# Substitution series on a nanobody against RsfS

Target, ribosomal silencing factor RsfS from Bacteroidota: MGENNPELVASKELVNTIVEGIQEKKGANITILDLRKIENMIAEYFVICDGDSNVHVDALSDSVEEVVRRDAGEKPFHVEGKQNAEWILLDYMNVVVHVFQKQVRNYYNLEELWADAGRTDIENLF

Starting binder, a nanobody (VHH): QVQLVESGGGLVQAGGSLRLSCAASGFTFRTSNVAWFRRAPGKEREFVAAIHTLIFRATYADSVKGRFTISRDHAKNTVSLQMNSLRPEDTAVYYCAATERVDIDAYSEDEYDYWGQGTRVTVSA

Predicted starting complex, target first:
């Protein structure tokens, strides 16, 4: 099934809506990893960004939830990490959002861990 | 109610291999941090290996690195520990532990909310 698969189109639209939510609160260094060719991954995409403090990370995660709920009608299956807001994970099943403080992002380095993924970097709007 | 059940322990000669398994019920490993700890006779429980099951990031104690491999099987909701080149000092009760929290100190047993009953591994000289 090519690029006209309805589930694939829905996933890409969800990714775009997530990116909008991140950009609304000036999330930085947005990276999209396309995981569809990697075996044993249960998500199709990771959307990764960073904020400059735990308050900023929390605001980014709230913005993503609000924008996705408003514009895509979706809510996450699981949300984790909000207590400390060093790494907040929003699990939309086929798309997983990772909002990191910058140092925590560098430690986990998901981009290197999954270097075989298709990678798209979104230019910061600020 | 969450239950973690370990299996696969037993008696093996030094240099041999065993594969431990941890099965979850009432809990999914999808986004969890899962670890193996062990307690040798007369000693404190110590970290062996951990995996973040969604991102497949694995961490190992120095004493087992290169010999043990932690992995997950999402379809079966299990986490496994492949133990190769076993040594008598690997003799211990091995425990599976898990938490849904994402950013944890994987080495600290205090980070894990759920624990199995353990499975005994004995490595004879």
């Amino acid at each position: 099934m090519g690029e006209n698969n309805p589930e694939l189109v829905a996933s890409k639209e969800l990714v775009n809506t997530i990116v909008e939510g991140i950009q609304e609160k000036k999330g930085a260094n947005i990276t999209i990893l396309d995981l569809r060719k990697i075996e044993n991954m249960i998500a199709e995409y990771f959307v990764i960004c960073d904020g400059d403090s735990n308050v900023h990370v929390d605001a980014l995660s709230d913005s993503v939830e609000e924008v996705v709920r408003r514009d895509a009608g979706e809510k996450p299956f699981h949300v984790e990490g909000k207590q400390n807001a060093e790494w907040i994970l929003l699990d939309y099943m086929n798309v997983v959002v990772h909002v990191f403080q910058k140092q925590v992002r560098n430690y986990y380095n998901l981009e290197e861990l999954w270097a075989d993924a298709g990678r798209t970097d979104i230019e910061n709007l600020f | 109610q969450v239950q973690l059940v370990e299996s696969g322990g037993g008696l093996v000669q030094a240099g041999g291999s065993l594969r431990l398994s941890c099965a979850a019920s009432g809990f999914t490993f999808r986004t969890s941090n899962v670890a193996w700890f062990r307690r040798a006779p007369g000693k404190e429980r110590e970290f062996v290996a951990a995996i973040h099951t969604l991102i497949f990031r694995a961490t190992y104690a120095d004493s087992v690195k290169g010999r043990f491999t932690i992995s997950r099987d999402h379809a079966k909701n299990t986490v496994s520990l492949q133990m190769n080149s076993l040594r008598p000092e690997d003799t211990a009760v091995y425990y599976c532990a898990a938490t849904e929290r994402v950013d944890i100190d994987a080495y600290s047993e205090d980070e894990y909310d759920y624990w199995g009953q353990g499975t005994r591994v004995t490595v004879s000289a």

The site on RsfS spans several strands and the helical and loop segments beside them. The target's strands present the hydrophobic Phe46, Trp87, Leu89 and Val96, along with the acidic Glu80 and Asp91. Its helical segments contribute Tyr107, Tyr108, Leu110 and Leu113, and its loops add Asn40, Met41, Ile42, Met93 and Trp114. The starting nanobody meets this surface with all three CDR loops and part of its framework.

All structures here are computer models, and every effect on binding is predicted from them rather than measured. Each step makes one substitution in the parent sequence, meaning the best-ranked design so far. Residues are numbered sequentially along each chain, not by an antibody scheme.

## 1. V102R in CDR3

The V102R variant looks, in the prediction, like a far worse binder than the parent sequence. Binder Val102 rests against Trp87, Leu89 and Glu80 on the target's strands. With arginine there, the complex has no reliably modelled arrangement, so no new contacts can be read.

A positive charge near target Glu80 might seem attractive, but the neighbouring tryptophan and leucine offer a largely nonpolar surface. A compact valine probably fits where a long, charged side chain is hard to bury. Val102 stays.

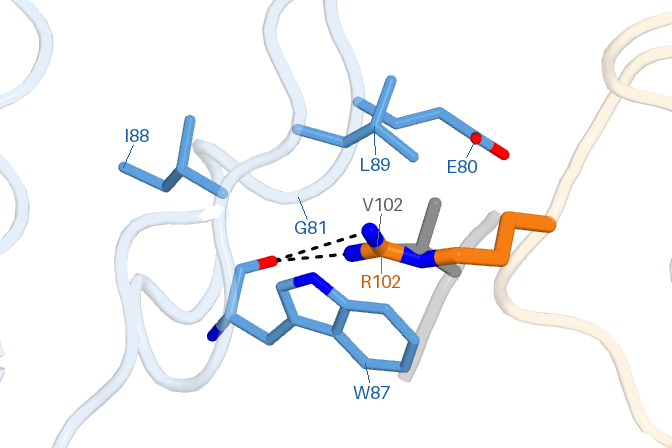
V102R, with the old side chain in gray, the new one in orange, and target residues including Glu80, Trp87 and Leu89 in blue. Only one of the repeated predictions is pictured each time, with dashes for its possible hydrogen bonds; only those that persist from model to model count as bonds in the text.

## 2. R30I in CDR1

Logged R30I. Predicted affinity for the target: greatly worsened. In the parent, binder Arg30 forms a salt bridge with target Asp91, donates a hydrogen bond to the backbone of Met93, and lies along Ile42 and Met93. The isoleucine variant cannot be placed on the target with confidence.

Isoleucine could in principle supply nonpolar packing, but it has neither arginine's charge nor its hydrogen-bonding tip. Losing these is a likely cause of the drop, and Arg30 is retained.

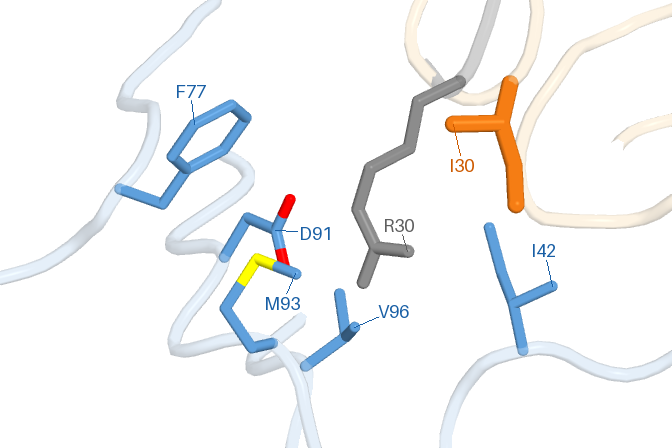
R30I laid onto the parent's pose, near target Ile42, Asp91 and Met93.

## 3. I104L in CDR3

I104L in the binder is predicted to weaken binding to the target sharply. Binder Ile104 only grazes target Tyr108, and the leucine variant yields no dependable model of the complex.

So light a contact does not explain so large a loss. Moving the side-chain branch away from the backbone may alter the shape of CDR3, though this is conjecture. The parent keeps Ile104.

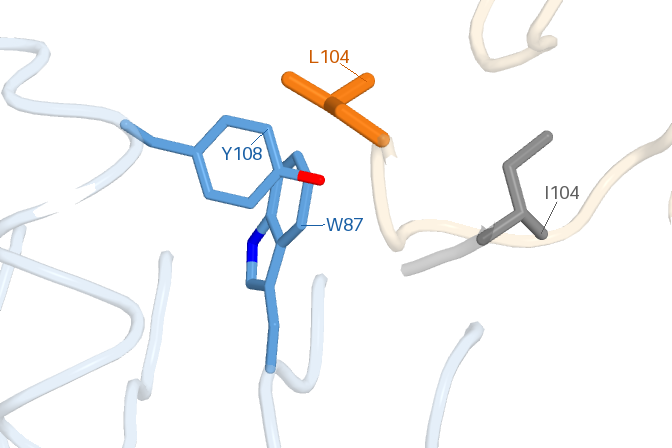
I104L overlaid on the parent's pose, with target Trp87 and Tyr108.

## 4. R30G in CDR1

Computed R30G against the parent sequence; the outcome is strongly negative for binding. Glycine removes the whole side chain that pairs with target Asp91 and reaches Ile42 and Met93, and the variant's position on the target is left uncertain.

A bulky hydrophobic residue and the smallest residue have now both fared badly here, which points to the loss of arginine's own interactions as the common cause. Glycine may also loosen the loop. Arg30 stays.

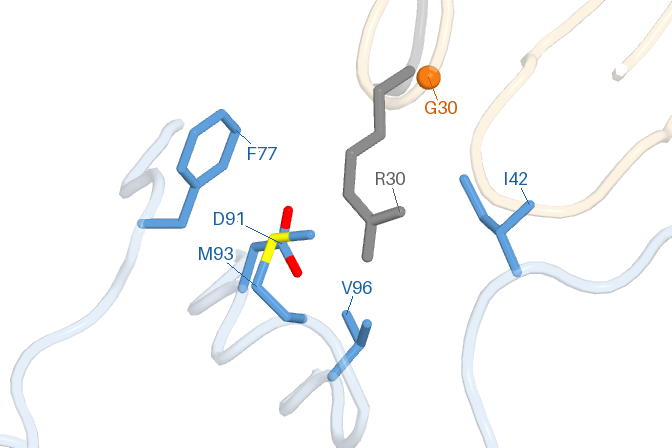
R30G placed on the parent's pose, beside target Ile42, Asp91 and Met93.

## 5. I55Y in CDR2

Predicted binding after I55Y is much worse than that of the parent sequence. Binder Ile55 nestles against target Phe46 and Leu110 while its backbone hydrogen-bonds to Trp114. No trustworthy binding geometry emerges for the tyrosine variant.

Tyrosine brings a larger, rigid ring and a polar hydroxyl to a hydrophobic patch. Either the bulk or the cost of burying the hydroxyl could be responsible. The substitution is dropped.

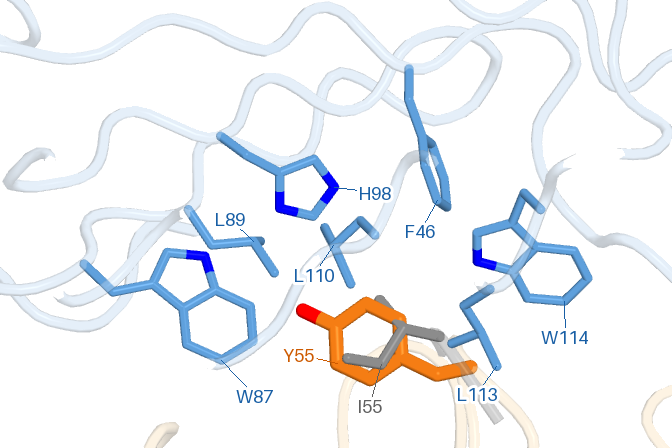
I55Y among target residues including Phe46, Trp87, Leu110 and Trp114.

## 6. I55F in CDR2

I55F versus the parent sequence: weaker, as modelled. Binder Phe55 still touches target Leu110 and reaches Trp87, His98 and Leu113, but it gives up the packing with Phe46 and the backbone hydrogen bond to Trp114. Next door, binder Leu54 loses contact with target Val96.

The ring appears to fit only by shifting this part of CDR2. The loss is milder than with tyrosine, suggesting that aromatic bulk is a burden here and that a hydroxyl adds to it. Ile55 is kept.

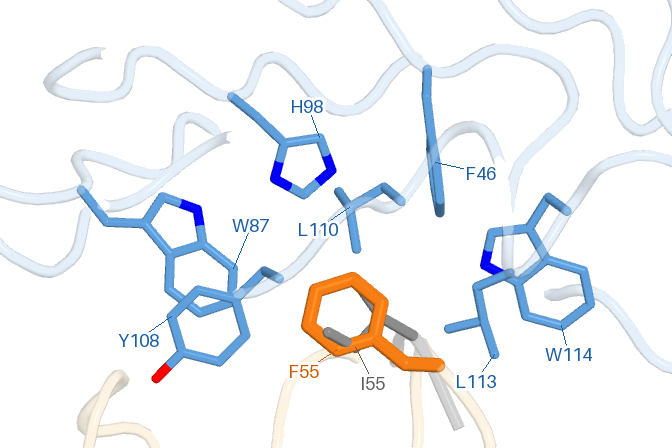
I55F with target Phe46, Trp87, His98, Leu110 and Leu113.

## 7. F56Y in CDR2

The F56Y variant is predicted to be a better binder than the parent sequence. Binder Phe56 lies against the target loop residues Asn40, Met41 and Trp114. Of these, Tyr56 keeps only Trp114.

The hydroxyl makes no evident new bond, so the contacts do not readily explain the gain. One possibility is that a ring pressed against target Asn40 and Met41 does more harm than good. F56Y is carried forward into the new parent sequence.

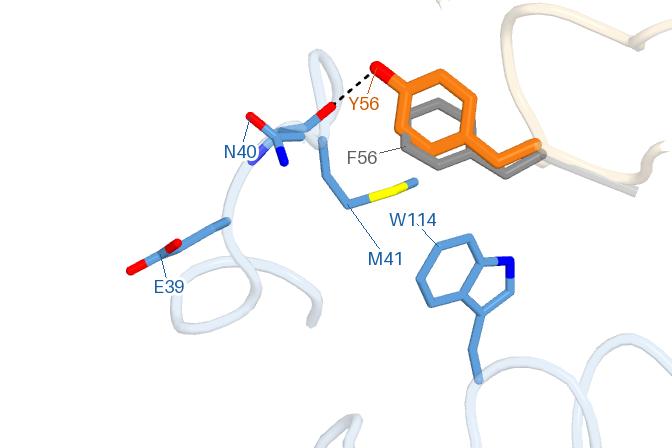
F56Y beside target Glu39, Asn40, Met41 and Trp114.

## 8. R57F in CDR2

Logged R57F, on the Tyr56 parent. Expected affinity for the target: much worsened. Binder Arg57 leans on target Tyr108 and hydrogen-bonds to its backbone. With phenylalanine, the model does not settle on a convincing complex.

A phenyl ring cannot donate that hydrogen bond, and in this sequence it apparently gains nothing to compensate. Adjacent aromatic rings at binder positions 56 and 57 may also be hard to accommodate. The parent is unchanged.

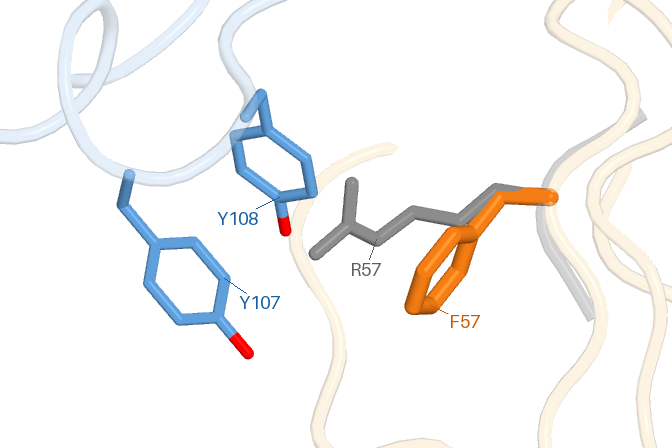
R57F laid onto the parent's pose, next to target Tyr107 and Tyr108.

## 9. E100N in CDR3

E100N in the binder leaves predicted binding to the target about as it is. Binder Glu100 sits close to target Glu80, bringing like charges together. Asn100 removes that pairing and makes contact with target His78.

Both changes sound helpful, yet no clear benefit follows. The repulsion may be weak to begin with, as it often is when water can screen the charges. The parent retains Glu100.

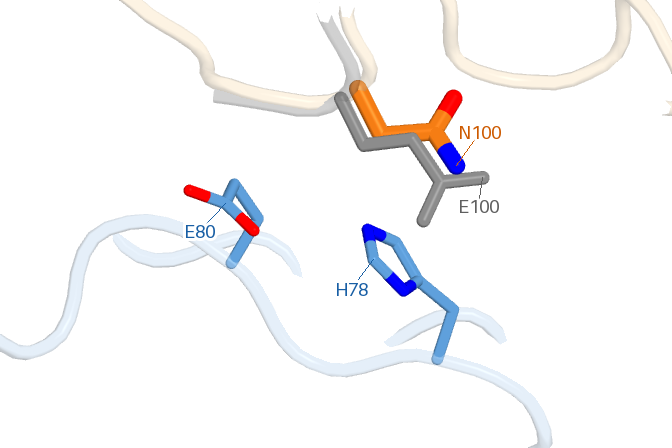
E100N with target His78 and Glu80.

## 10. R101D in CDR3

Computed R101D against the parent sequence; the outcome is heavily negative for binding. Binder Arg101 makes only glancing contact with target Glu80, and the aspartate variant has no well-defined placement on the target.

Charges act beyond touching distance. Aspartate replaces a positive charge with a negative one near target Glu80, in a loop that already carries Glu100 and Asp103. Repulsion from the target or within the loop is a plausible cause. Arg101 stays.

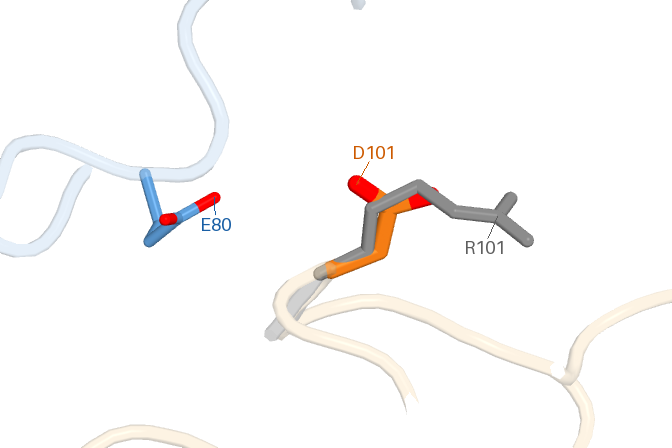
R101D overlaid on the parent's pose, near target Glu80.

## 11. Y56G in CDR2

Modelled binding after Y56G is better than that of the parent sequence. Binder Tyr56 rests on target Trp114, which Gly56 hardly reaches. Elsewhere, binder His52 and Ile55 both gain packing against target Trp87, and framework His74 gains contact with target Asn40. Binder Asp103 loses its packing with target Tyr108.

Removing the ring, or adding glycine's backbone freedom, seems to let neighbouring residues settle onto the target. This agrees with step 7, where less contact at position 56 also accompanies a better prediction. Gly56 enters the parent sequence.

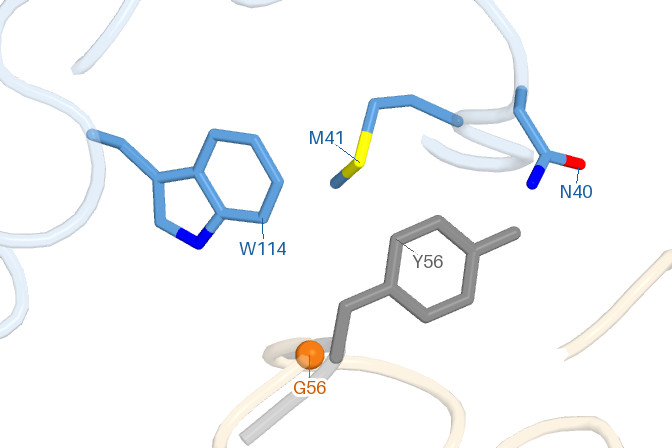
Y56G beside target Asn40, Met41 and Trp114.

## 12. L54I in CDR2

L54I versus the parent sequence: far weaker in predicted binding. Binder Leu54 sits against target Phe46 and Val96, whereas Ile54 keeps Val96 and trades Phe46 for Leu89. The change spreads along the interface. Binder Thr31 moves from target Leu89 to His78 and Asp91, binder His52 leaves target Trp87, and binder Arg57 exchanges target Tyr108 for Leu113.

The two side chains are alike in size and hydrophobicity, so shape is the likely issue. Branching nearer the backbone appears to shift the binder away from the target's aromatic residues. Leu54 is kept.

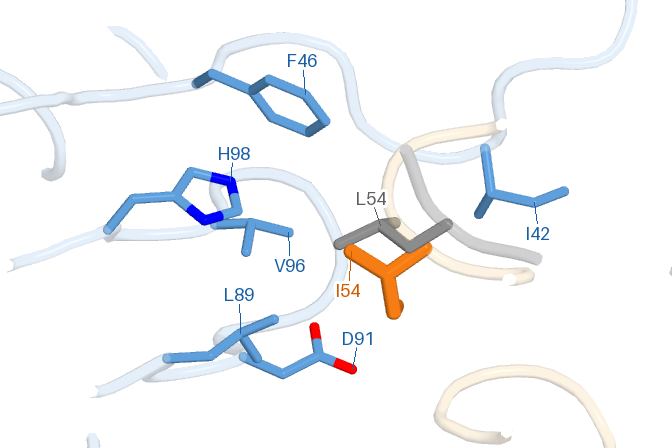
L54I among target residues including Phe46, Leu89 and Val96.

## 13. T31I in CDR1

In the model, the T31I variant looks like a much poorer binder than the parent sequence. Binder Thr31 touches target Leu89, while the isoleucine variant gives no reliable bound structure.

A more hydrophobic partner for leucine sounds reasonable, so this contact does not explain the result. Target His78 and Asp91 are close by, and a small polar residue may suit that mixed environment better than a larger nonpolar one. Thr31 remains.

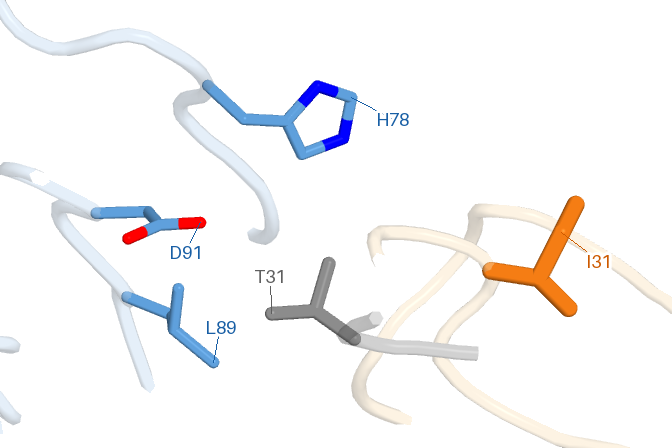
T31I placed on the parent's pose, with target His78, Leu89 and Asp91.

## 14. R57F in CDR2

Logged R57F, on the Gly56 parent. Predicted affinity for the target: improved. In this parent, binder Arg57 lies against target Tyr107 and Tyr108 without the backbone hydrogen bond seen in step 8. Phe57 contacts the same tyrosines.

With no hydrogen bond to forfeit, an aromatic ring is plausibly the better partner for this aromatic surface. The parents in steps 8 and 14 differ only at binder position 56, so the opposite outcomes trace to that neighbour, where glycine may give the ring room. Phe57 is carried forward.

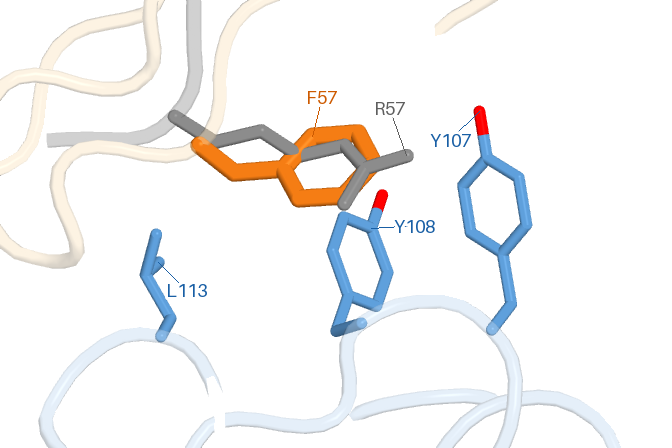
R57F with target Tyr107, Tyr108 and Leu113.

## 15. R30S in CDR1

R30S in the binder is expected to weaken binding to the target. Binder Ser30 just brushes target Ile42, and both the salt bridge to Asp91 and the interactions with Met93 disappear. Binder Thr31 also loses its hold on target Leu89.

Serine is polar, but it is uncharged and probably too short to reach arginine's partners. The penalty is smaller than for isoleucine or glycine, although the parent differs too, so serine itself is not necessarily the milder replacement. Arg30 stays.

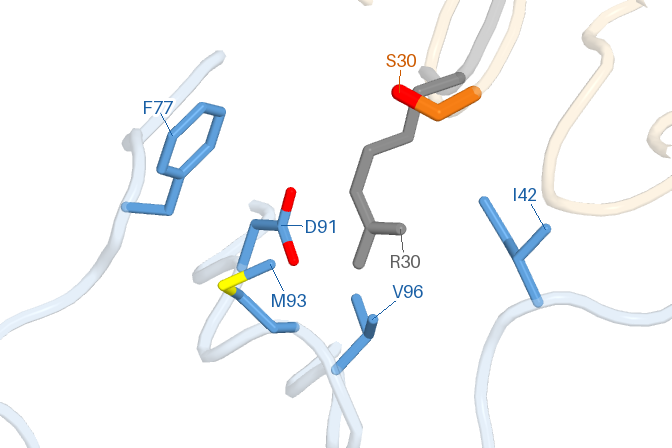
R30S near target Ile42, Asp91 and Met93.

## The top-ranked design

Best sequence of the series: QVQLVESGGGLVQAGGSLRLSCAASGFTFRTSNVAWFRRAPGKEREFVAAIHTLIGFATYADSVKGRFTISRDHAKNTVSLQMNSLRPEDTAVYYCAATERVDIDAYSEDEYDYWGQGTRVTVSA

This is the step 14 variant, which differs from the start by F56G and R57F. It is predicted to bind far better than the starting nanobody, and its interface is modelled with confidence.

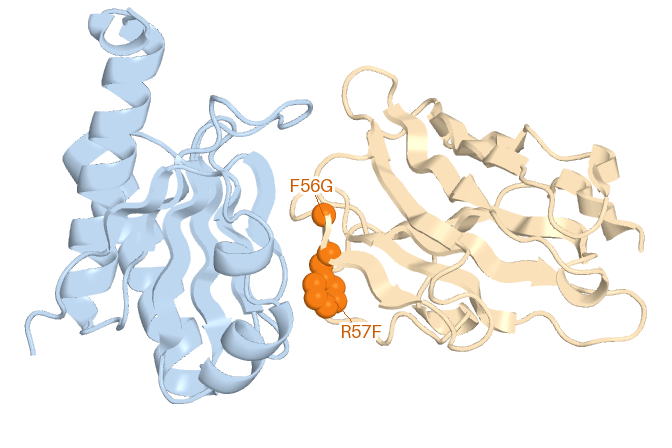
The whole final complex, with the target in pale blue, the binder in pale orange, and side chains that differ from the start as orange spheres.

## What RsfS wants from a binder

The predictions favor precisely shaped aliphatic side chains on the target's hydrophobic surface. Binder Leu54 meets target Phe46 and Val96. Binder Ile55 meets target Phe46, Trp87, Tyr108 and Leu110, with its backbone bonded to Trp114, and binder Val102 meets target Trp87 and Glu80. Aromatic rings at 55 and arginine at 102 are disfavored, as are leucine and isoleucine swaps at 54 and 104.

Beside this patch, the models favor arginine at binder position 30, long enough to reach target Asp91 and the Met93 backbone. They prefer threonine to isoleucine at 31 and disfavor an acid at 101, while position 100 accepts glutamate or asparagine. Binder His52 on target Trp87, Asp103 on target Asn84, and framework Arg72 and His74 on target Asn40 complete the interface, though none of these is varied.

In CDR2, the predictions favor glycine at binder position 56 together with phenylalanine at 57, facing target Tyr107 and Tyr108. These positions are best chosen as a pair, since the phenylalanine that improves predicted binding beside Gly56 greatly weakens it beside Tyr56.